Mutations in a minibinder against an ECF sigma factor

The target is an RNA polymerase sigma-70 factor (ECF subfamily) from Chitinophagaceae.

Target sequence: MLENTVQDIALWDSFKKGEPEAFRQLFRRYYPSLYLYGHKITPDKELLEDCIQDLFTELWLSPSKTPVQSVRAYLLKALQYKLLKSIQKRSKIQLGEDTPDTFQISHENFIILREHQEENGEKVKTAMEQLSPRQQEIVYLRFFQELSYEEISEVMHINYQVARNLLYQSIKALRKTLA

Starting binder, a 71-residue miniprotein: MSEELRALLFKAAKFVISIFGGPDPDDDNEESLKFVEKFLKFVEKGEDDDDDDDVEGLNFKIIFTLAAFFQ

Folding the sequences together gives this model.
Amino acid sequence: MLENTVQDIALWDSFKKGEPEAFRQLFRRYYPSLYLYGHKITPDKELLEDCIQDLFTELWLSPSKTPVQSVRAYLLKALQYKLLKSIQKRSKIQLGEDTPDTFQISHENFIILREHQEENGEKVKTAMEQLSPRQQEIVYLRFFQELSYEEISEVMHINYQVARNLLYQSIKALRKTLA
Amino acid sequence: MSEELRALLFKAAKFVISIFGGPDPDDDNEESLKFVEKFLKFVEKGEDDDDDDDVEGLNFKIIFTLAAFFQ
């Protein structure tokens, strides 16, 4: 059975034609993953929600005719740009097109779900914190957003081989620390 | 268990397998899938497997911690 990618392109085409149900379905489908990704860039919930709404509104009012290769990669990249611009405006600090210094897997400590041993939690926390923001981002995109290397390349502004090497080095570092 | 939590734990389990199971992070196999299904069954039933907290170097507690970290 085909994955959501084929259904997404058809839904995206309907959205670009101005079909209101396609807008609703795209928003519902992608809002959770956009929110989770954006929250790793900023802890500001109101800013994040506003940027996601603005993203969809702008696409609705000014549809691009440029074909997309991946709807989710396009939306993640577009959200990243909107968040960086908003953060830069508020802080008066110039940020690059990449977001290596602002990406953070967790802004909060979470209580262990069902386990009682906190020693493994400290070990994992230490291992993740030793990764650079770029390494944390590619691990997140690959394993928790399940992006392909082609999609990661688009979101992170790196080529395919750089993406593969960055992930390999991230896993190698984690293996060394957690072994 | 909610579908969202199940999906998150599945992804965290695959990530842990990638760290401990081999050099290729894209490697999926039958044994990895069986481990993930065993882990999810443990979580859903709340069974305490006193004999074995590890399966081939994997630790269920690491999976839980990573899931929480990426949530």
């Amino acid at each position: 059975m085909l994955e959501n990618t084929v259904q997404d392109i058809a839904l995206w085409d309907s959205f670009k034609k101005g079909e209101p149900e396609a807008f609703r379905q795209l928003f519902r489908r992608y809002y959770p993953s956009l929110y989770l990704y954006g929250h790793k860039i900023t802890p500001d919930k109101e800013l994040l929600e506003d940027c996601i709404q603005d993203l969809f509104t702008e696409l609705w009012l000014s549809p691009s005719k440029t074909p997309v290769q991946s709807v989710r990669a396009y939306l993640l990249k577009a959200l990243q740009y909107k968040l960086l611009k908003s953060i830069q405006k508020r802080s008066k600090i110039q940020l690059g097109e990449d977001t290596p210094d602002t990406f953070q897997i967790s802004h909060e400590n979470f209580i262990i779900l069902r386990e009682h041993q906190e020693e493994n939690g400290e070990k994992v926390k230490t291992a993740m914190e030793q990764l650079s923001p770029r390494q944390q981002e590619i691990v997140y995109l690959r394993f928790f957003q399940e992006l392909s290397y082609e999609e990661i390349s688009e979101v992170m502004h790196i080529n395919y081989q750089v993406a593969r090497n960055l992930l390999y080095q991230s896993i190698k570092a984690l293996r060394k620390t957690l072994a | 268990m909610s579908e969202e939590l199940r999906a998150l734990l599945f992804k965290a389990a695959k990530f842990v397998i990638s760290i401990f199971g081999g050099p290729d992070p894209d490697d999926d196999n039958e044994e990895s899938l069986k481990f993930v299904e065993k882990f999810l069954k443990f979580v859903e039933k709340g069974e305490d497997d006193d004999d074995d907290d590890d399966v081939e170097g994997l630790n269920f507690k690491i999976i839980f911690t990573l899931a929480a970290f990426f949530q």

All structures and binding effects described here are inferred by computation, not observed in experiments.

The thing to know about F15W with G22V is that the pair is predicted to weaken binding greatly relative to the starting design, which serves as the reference. The binder's Phe15, in helix 1, lies among the target's Val139, Phe143, Phe144, Ile171 and Leu174, while its loop residue Gly22 only grazes target Arg175. The variant cannot be reliably placed on the target. Tryptophan may overfill the hydrophobic pocket, or valine may restrict a loop that needs glycine's flexibility.

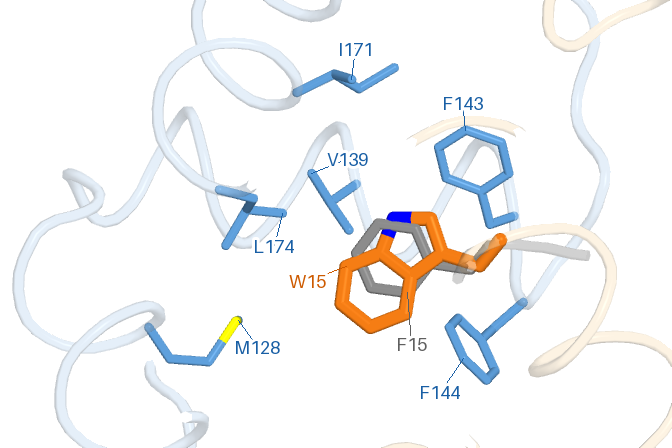
F15W is shown with target Val139, Phe143, Phe144, Ile171 and Leu174, with the old side chain gray, the new one orange and target residues blue. In every panel, a dashed line is a polar contact in that particular model; the description keeps to bonds found in a majority of the models.

As for V43W, T65Y and F69Y, the binder is predicted to bind about as well as before. Its position 43, in helix 2, stays clear of the target. In helix 4, Thr65 touches only target Val124, whereas Tyr65 also reaches Phe110, Leu113, Glu118, Asn120 and Gly121. Binder Tyr69 keeps phenylalanine's contacts with Ile105 and Met128 and adds His107 and Phe110. There seems to be room for larger rings here, but the wider contact brings no net gain, and the reference stands.

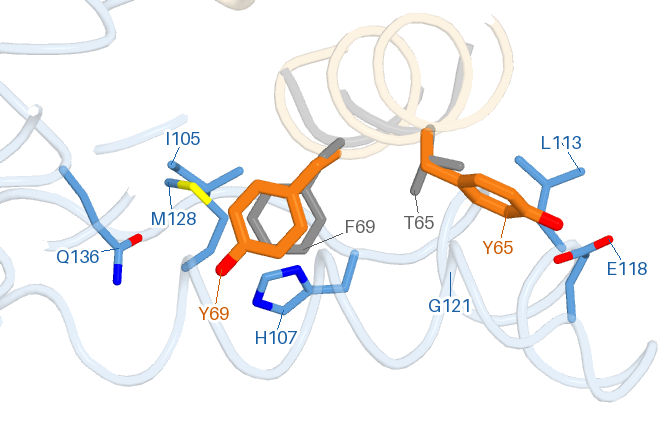
T65Y and F69Y are shown with target Ile105, His107, Leu113, Glu118, Gly121 and Met128.

Together, L5Q, P23L and K61S improve predicted binding. Neither binder position 5, in helix 1, nor loop position 23 touches the target consistently, before or after. In helix 4, Lys61 rests against target Gln117, while Ser61 forms a hydrogen bond with target Asn120. A short hydroxyl side chain plausibly suits this polar patch better than a long, mobile lysine, although the other mutations may contribute. Binder Leu66 loses touch with target Met128. This variant becomes the reference, and all three mutations carry forward.

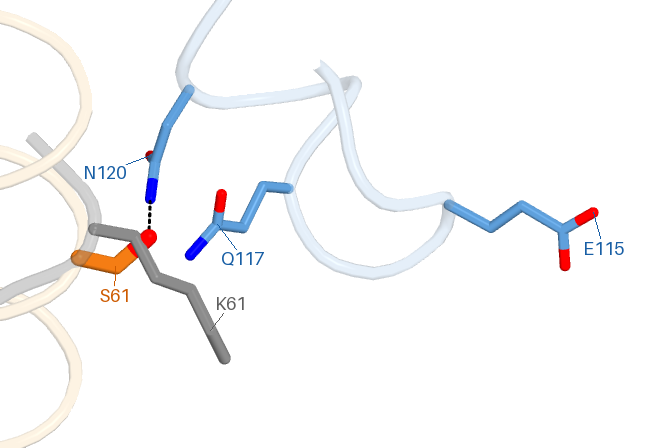
K61S is shown with target Glu115, Gln117 and Asn120.

The predicted effect of K11R, A12Q and F15Y is strongly detrimental, leaving no dependable model of the complex. In the reference, binder Lys11 hydrogen-bonds to the backbone of target Phe144 and lies along Glu146, and binder Ala12 sits against Phe144. Arginine keeps the charge but changes the bonding geometry, glutamine may crowd the space alanine fits, and Tyr15 would bring a hydroxyl into a nonpolar pocket. Any of these could be responsible.

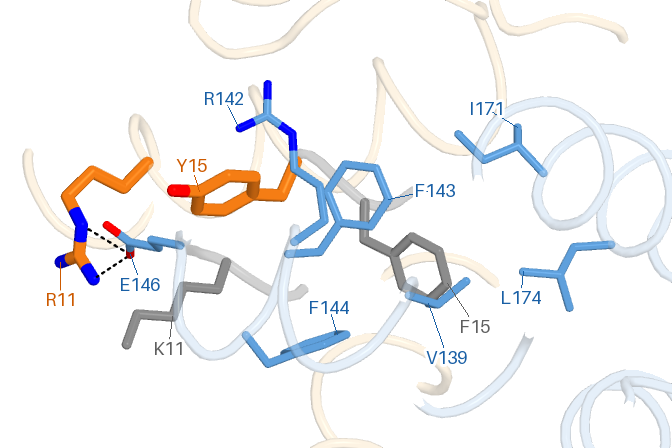
F15Y and K11R are shown with target Val139, Phe143, Phe144, Glu146, Ile171 and Leu174.

With L23F, F69W and F70Y, the binder is expected to bind much less tightly. Its position 23 remains away from the target. In helix 4, Trp69 keeps target Ile105 and Met128 and exchanges Val124 for His107, Phe110 and Lys125. Binder Tyr70 retains everything Phe70 has: a backbone hydrogen bond to target Lys40 and contacts with Ile105, Met128, Val139, Tyr140 and Phe144. The contacts do not explain the loss, though burying a hydroxyl or fitting the larger indole could be costly.

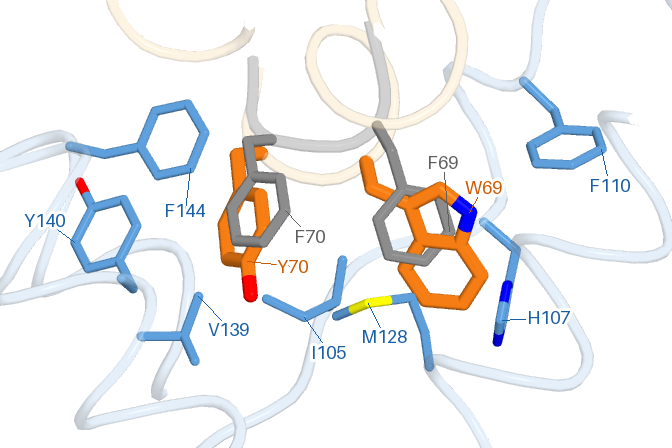
F70Y and F69W are shown with target Ile105, His107, Phe110, Met128, Val139, Tyr140 and Phe144.

Set against the reference, the variant with F15W and S61I is predicted to be far weaker, and its position on the target is uncertain. Isoleucine at binder position 61 lacks the hydroxyl that bonds to target Asn120. Trp15 has now fared badly with different companions, which suggests that the pocket beside target Phe143 and Phe144 is too tight for it.

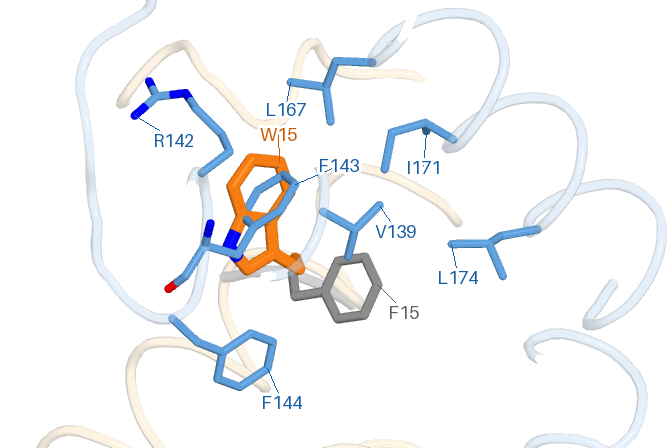
F15W, with the variant laid onto the earlier design's pose, is shown near target Val139, Phe143, Phe144, Ile171 and Leu174.

The thing to know about S18L with F35I is that the pair strengthens the predicted interaction. Binder Ser18, in helix 1, touches target Phe143 and bonds through its backbone to Arg175. Leu18 keeps both contacts and also reaches Ile171, so a nonpolar side chain probably covers this hydrophobic surface better. Binder position 35, in helix 2, has no lasting target contact, but an indirect contribution is possible.

Nearby, binder Ile19 gains contact with target Ile171 as Phe15 loses it. In the binder's loop, the Leu23 backbone now hydrogen-bonds to target Arg175, and Asp24 to Tyr168. Both mutations carry forward in the new reference.

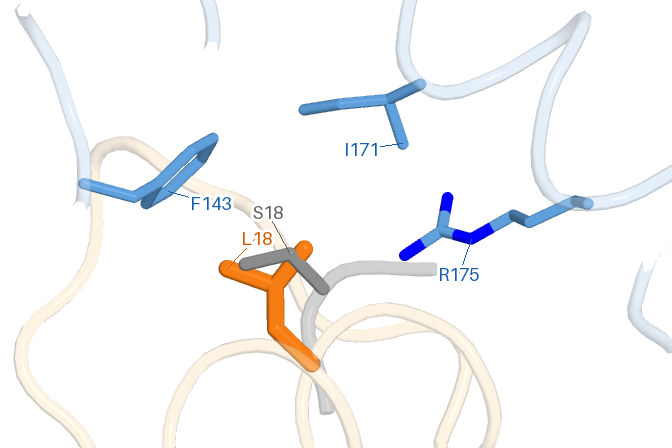
S18L is shown with target Phe143, Ile171 and Arg175.

As for I19F, F20Y and S61R, predicted binding ends up much worse, with no trustworthy arrangement of the complex. In the reference, binder Ile19 fits against target Ile171, Leu174 and Arg175, bonding to the last through its backbone, and binder Phe20 leans on Leu178. A ring at 19 may be too bulky, and a hydroxyl at 20 offers leucine nothing. Arginine at 61 may also overshoot serine's partner, target Asn120.

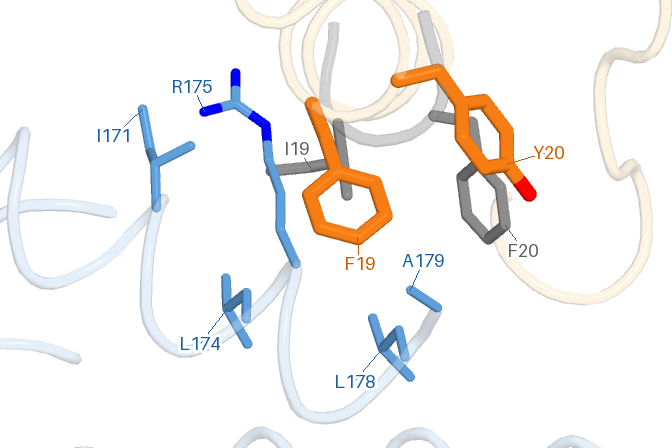
I19F and F20Y are shown with target Ile171, Leu174, Arg175 and Leu178.

I19D and P25R sharply weaken predicted binding, and the binder finds no well-defined position. Its Asp19 would put a charge against target Ile171 and Leu174. Its Pro25, in the loop, lies against target Phe143, Leu167, Tyr168 and Ile171, with a backbone hydrogen bond to Arg142. Arginine there would replace a compact ring with a long, charged chain, probably sacrificing both hydrophobic fit and loop rigidity.

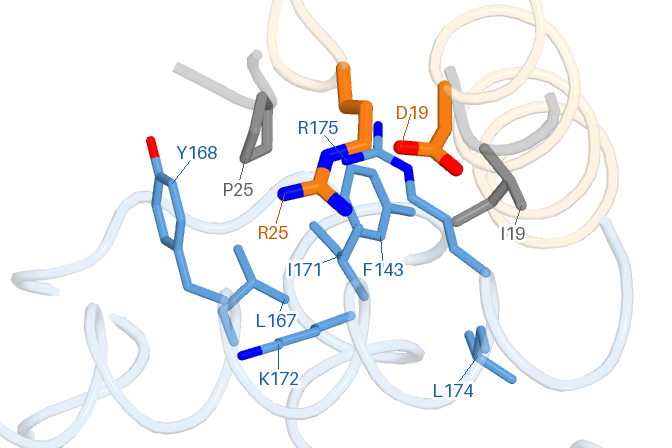
I19D and P25R, with the variant laid onto the earlier design's pose, are shown near target Phe143, Leu167, Tyr168, Ile171, Leu174 and Arg175.

The effect of K11M and I19Q on modelled binding is highly unfavorable, and no credible complex emerges. Methionine at binder position 11 resembles lysine's hydrocarbon stem but lacks the amino group that can bond to the target's Phe144 backbone and complement Glu146. Glutamine at binder position 19 is uncharged yet still polar, and so is likely a poor match for target Ile171 and Leu174.

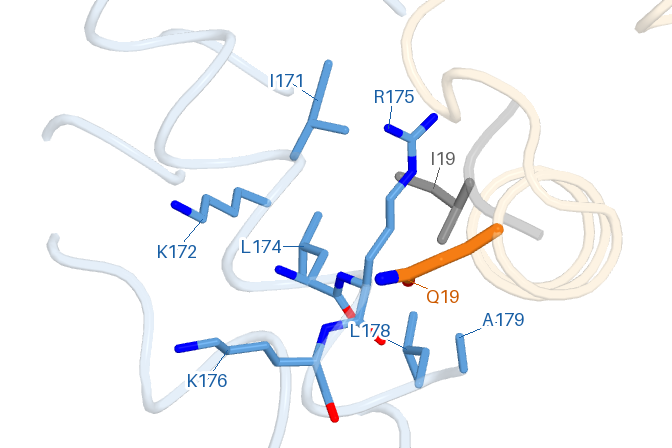
I19Q, with the variant laid onto the earlier design's pose, is shown near target Ile171, Leu174, Arg175 and Leu178.

With L23F, I62T and F70I, the binder is expected to bind about as tightly as the reference, which is retained. Its Phe23 keeps the backbone bond to target Arg175, which needs no particular side chain. In helix 4, Thr62 holds target Val124 but gives up Asn120. Binder Ile70 keeps Lys40, Ile105, Tyr140 and Phe144 while losing Met128 and Val139.

Elsewhere, binder Leu66 gains target Phe144 as Leu8 and Ala12 lose it, binder Phe69 gains Ser106 and Glu129, and binder Leu18 loses Ile171. This rearrangement may compensate for the smaller side chains.

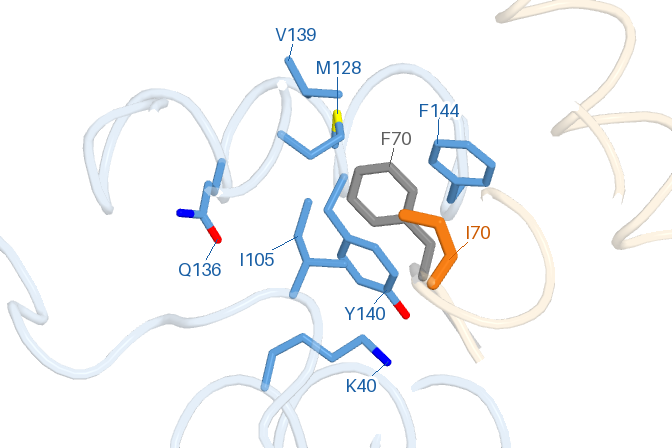
F70I is shown with target Lys40, Ile105, Met128, Val139, Tyr140 and Phe144.

Compared with the reference, F69K with F70Y gives far weaker predicted binding and no reliable placement. Lysine at binder position 69 substitutes a charge for the ring that covers target Ile105 and Met128. Tyr70 again accompanies a large loss, consistent with a hydroxyl being unwelcome near target Val139 and Phe144, but both times position 69 changes too.

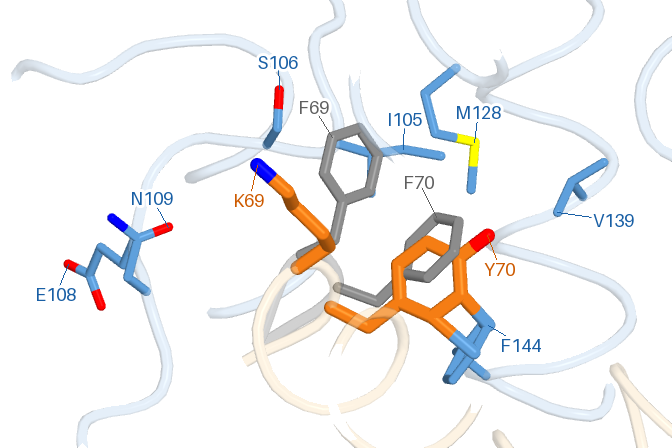
F70Y and F69K are shown with target Ile105, Met128, Val139 and Phe144.

The thing to know about L18P, I19P and I62L is that they are predicted to weaken the interaction severely, leaving the binding arrangement unresolved. Proline lacks the amide hydrogen that a helix uses, so consecutive prolines probably distort binder helix 1 where Leu18 and Ile19 meet target Phe143, Ile171, Leu174 and Arg175. The milder change at binder position 62, beside target Asn120 and Val124, cannot be judged separately.

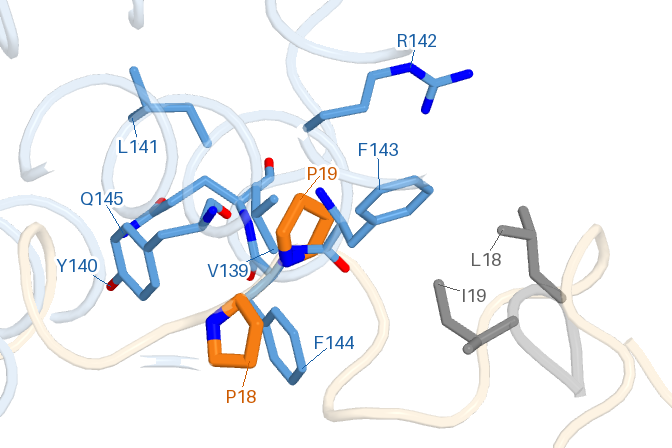
I19P and L18P, with the variant laid onto the earlier design's pose, are shown near target Val139, Arg142, Phe143 and Phe144.

As for F15W, S61T and F70I, the binder is predicted to bind far worse, without settling into a convincing complex. Its Thr61 retains a hydroxyl that could serve target Asn120, and its Ile70 is tolerated in an earlier combination. Suspicion therefore falls mainly on Trp15, which may not fit where phenylalanine meets target Val139, Phe143, Phe144 and Leu174.

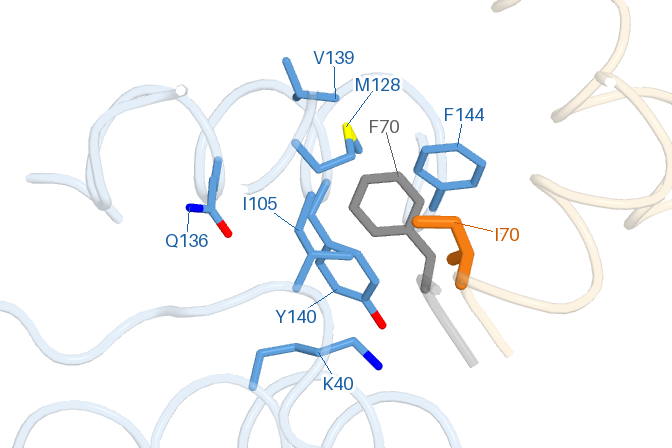
F70I is shown with target Lys40, Ile105, Met128, Val139, Tyr140 and Phe144.

L8I and K11F weaken predicted binding. In binder helix 1, Ile8 touches target Phe144 just as leucine does. Binder Phe11 still lies against target Phe144 and Glu146, but lysine's hydrogen bond to the Phe144 backbone disappears. Losing that bond and the positive charge beside a glutamate is a likely explanation, though isoleucine's lower helix propensity could contribute.

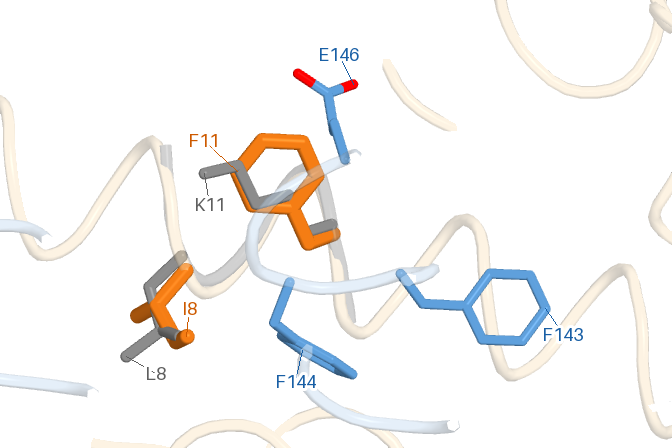
K11F and L8I are shown with target Phe143, Phe144 and Glu146.

The computed effect of K14I, F15M and F70M on binding is strongly detrimental. Binder Lys14, in helix 1, only brushes target Glu146, and Ile14 makes no lasting contact. Binder Met15 keeps target Val139 and Phe143 but loses Phe144 and Leu174. Binder Met70 keeps only Ile105 and Phe144, and the backbone bond to Lys40 is gone. The binder's loop suffers too, as Asp24 and Asp26 lose their bonds to target Tyr168 and Pro25 leaves Phe143. Flexible methionines appear to fill these sites less well than rings.

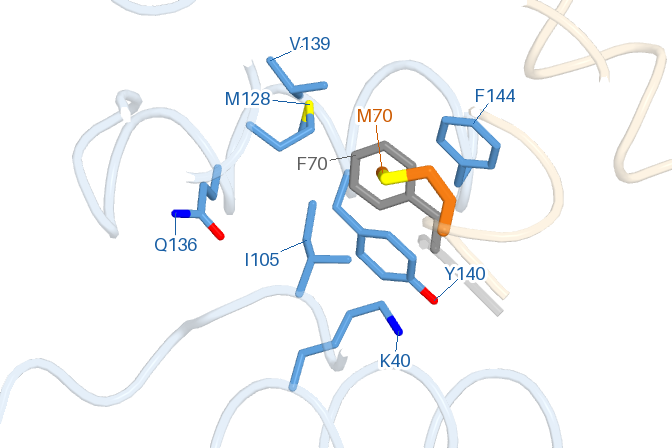
F70M is shown with target Lys40, Ile105, Met128, Val139, Tyr140 and Phe144.

The best design overall carries L5Q, S18L, P23L, F35I and K61S. It is predicted to bind far better than the starting design, through a confidently modelled interface.

Final binder: MSEEQRALLFKAAKFVILIFGGLDPDDDNEESLKIVEKFLKFVEKGEDDDDDDDVEGLNFSIIFTLAAFFQ

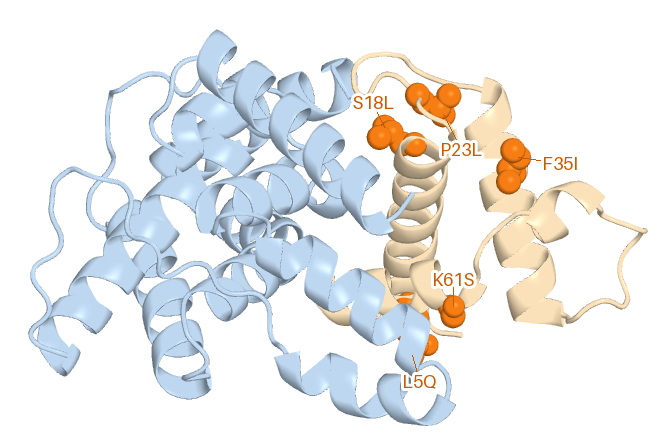
The whole final complex is shown with the target pale blue, the binder pale orange and the side chains that differ from the start as orange spheres.

For this target, the predictions favor closely fitted nonpolar side chains, although mutations always come in groups and individual preferences remain inferences. In binder helix 1, Phe15, Leu18, Ile19 and Phe20 cover the surface running from target Val139, Phe143 and Phe144 to Ile171, Leu174 and Leu178. In helix 4, Phe69 and Phe70 cover the region around target Ile105 and Met128. Tyrosine at 69 and isoleucine at 70 are tolerated in the combinations tried.

Polar groups are favored where they have partners: binder Lys11 at the target's Phe144 backbone and Glu146, and binder Ser61 at Asn120. The binder's loop, held against the target at Pro25, adds hydrogen bonds from Asp24 and Asp26 to Tyr168 and a salt bridge from Asp26 to Arg164.

The predictions disfavor tryptophan, tyrosine or methionine at binder position 15, polar or aromatic residues at 19, prolines at 18 and 19, charge at 25 or 69, tyrosine or methionine at 70, and giving up lysine at 11. Larger side chains that merely touch more of the target do not by themselves improve predicted binding.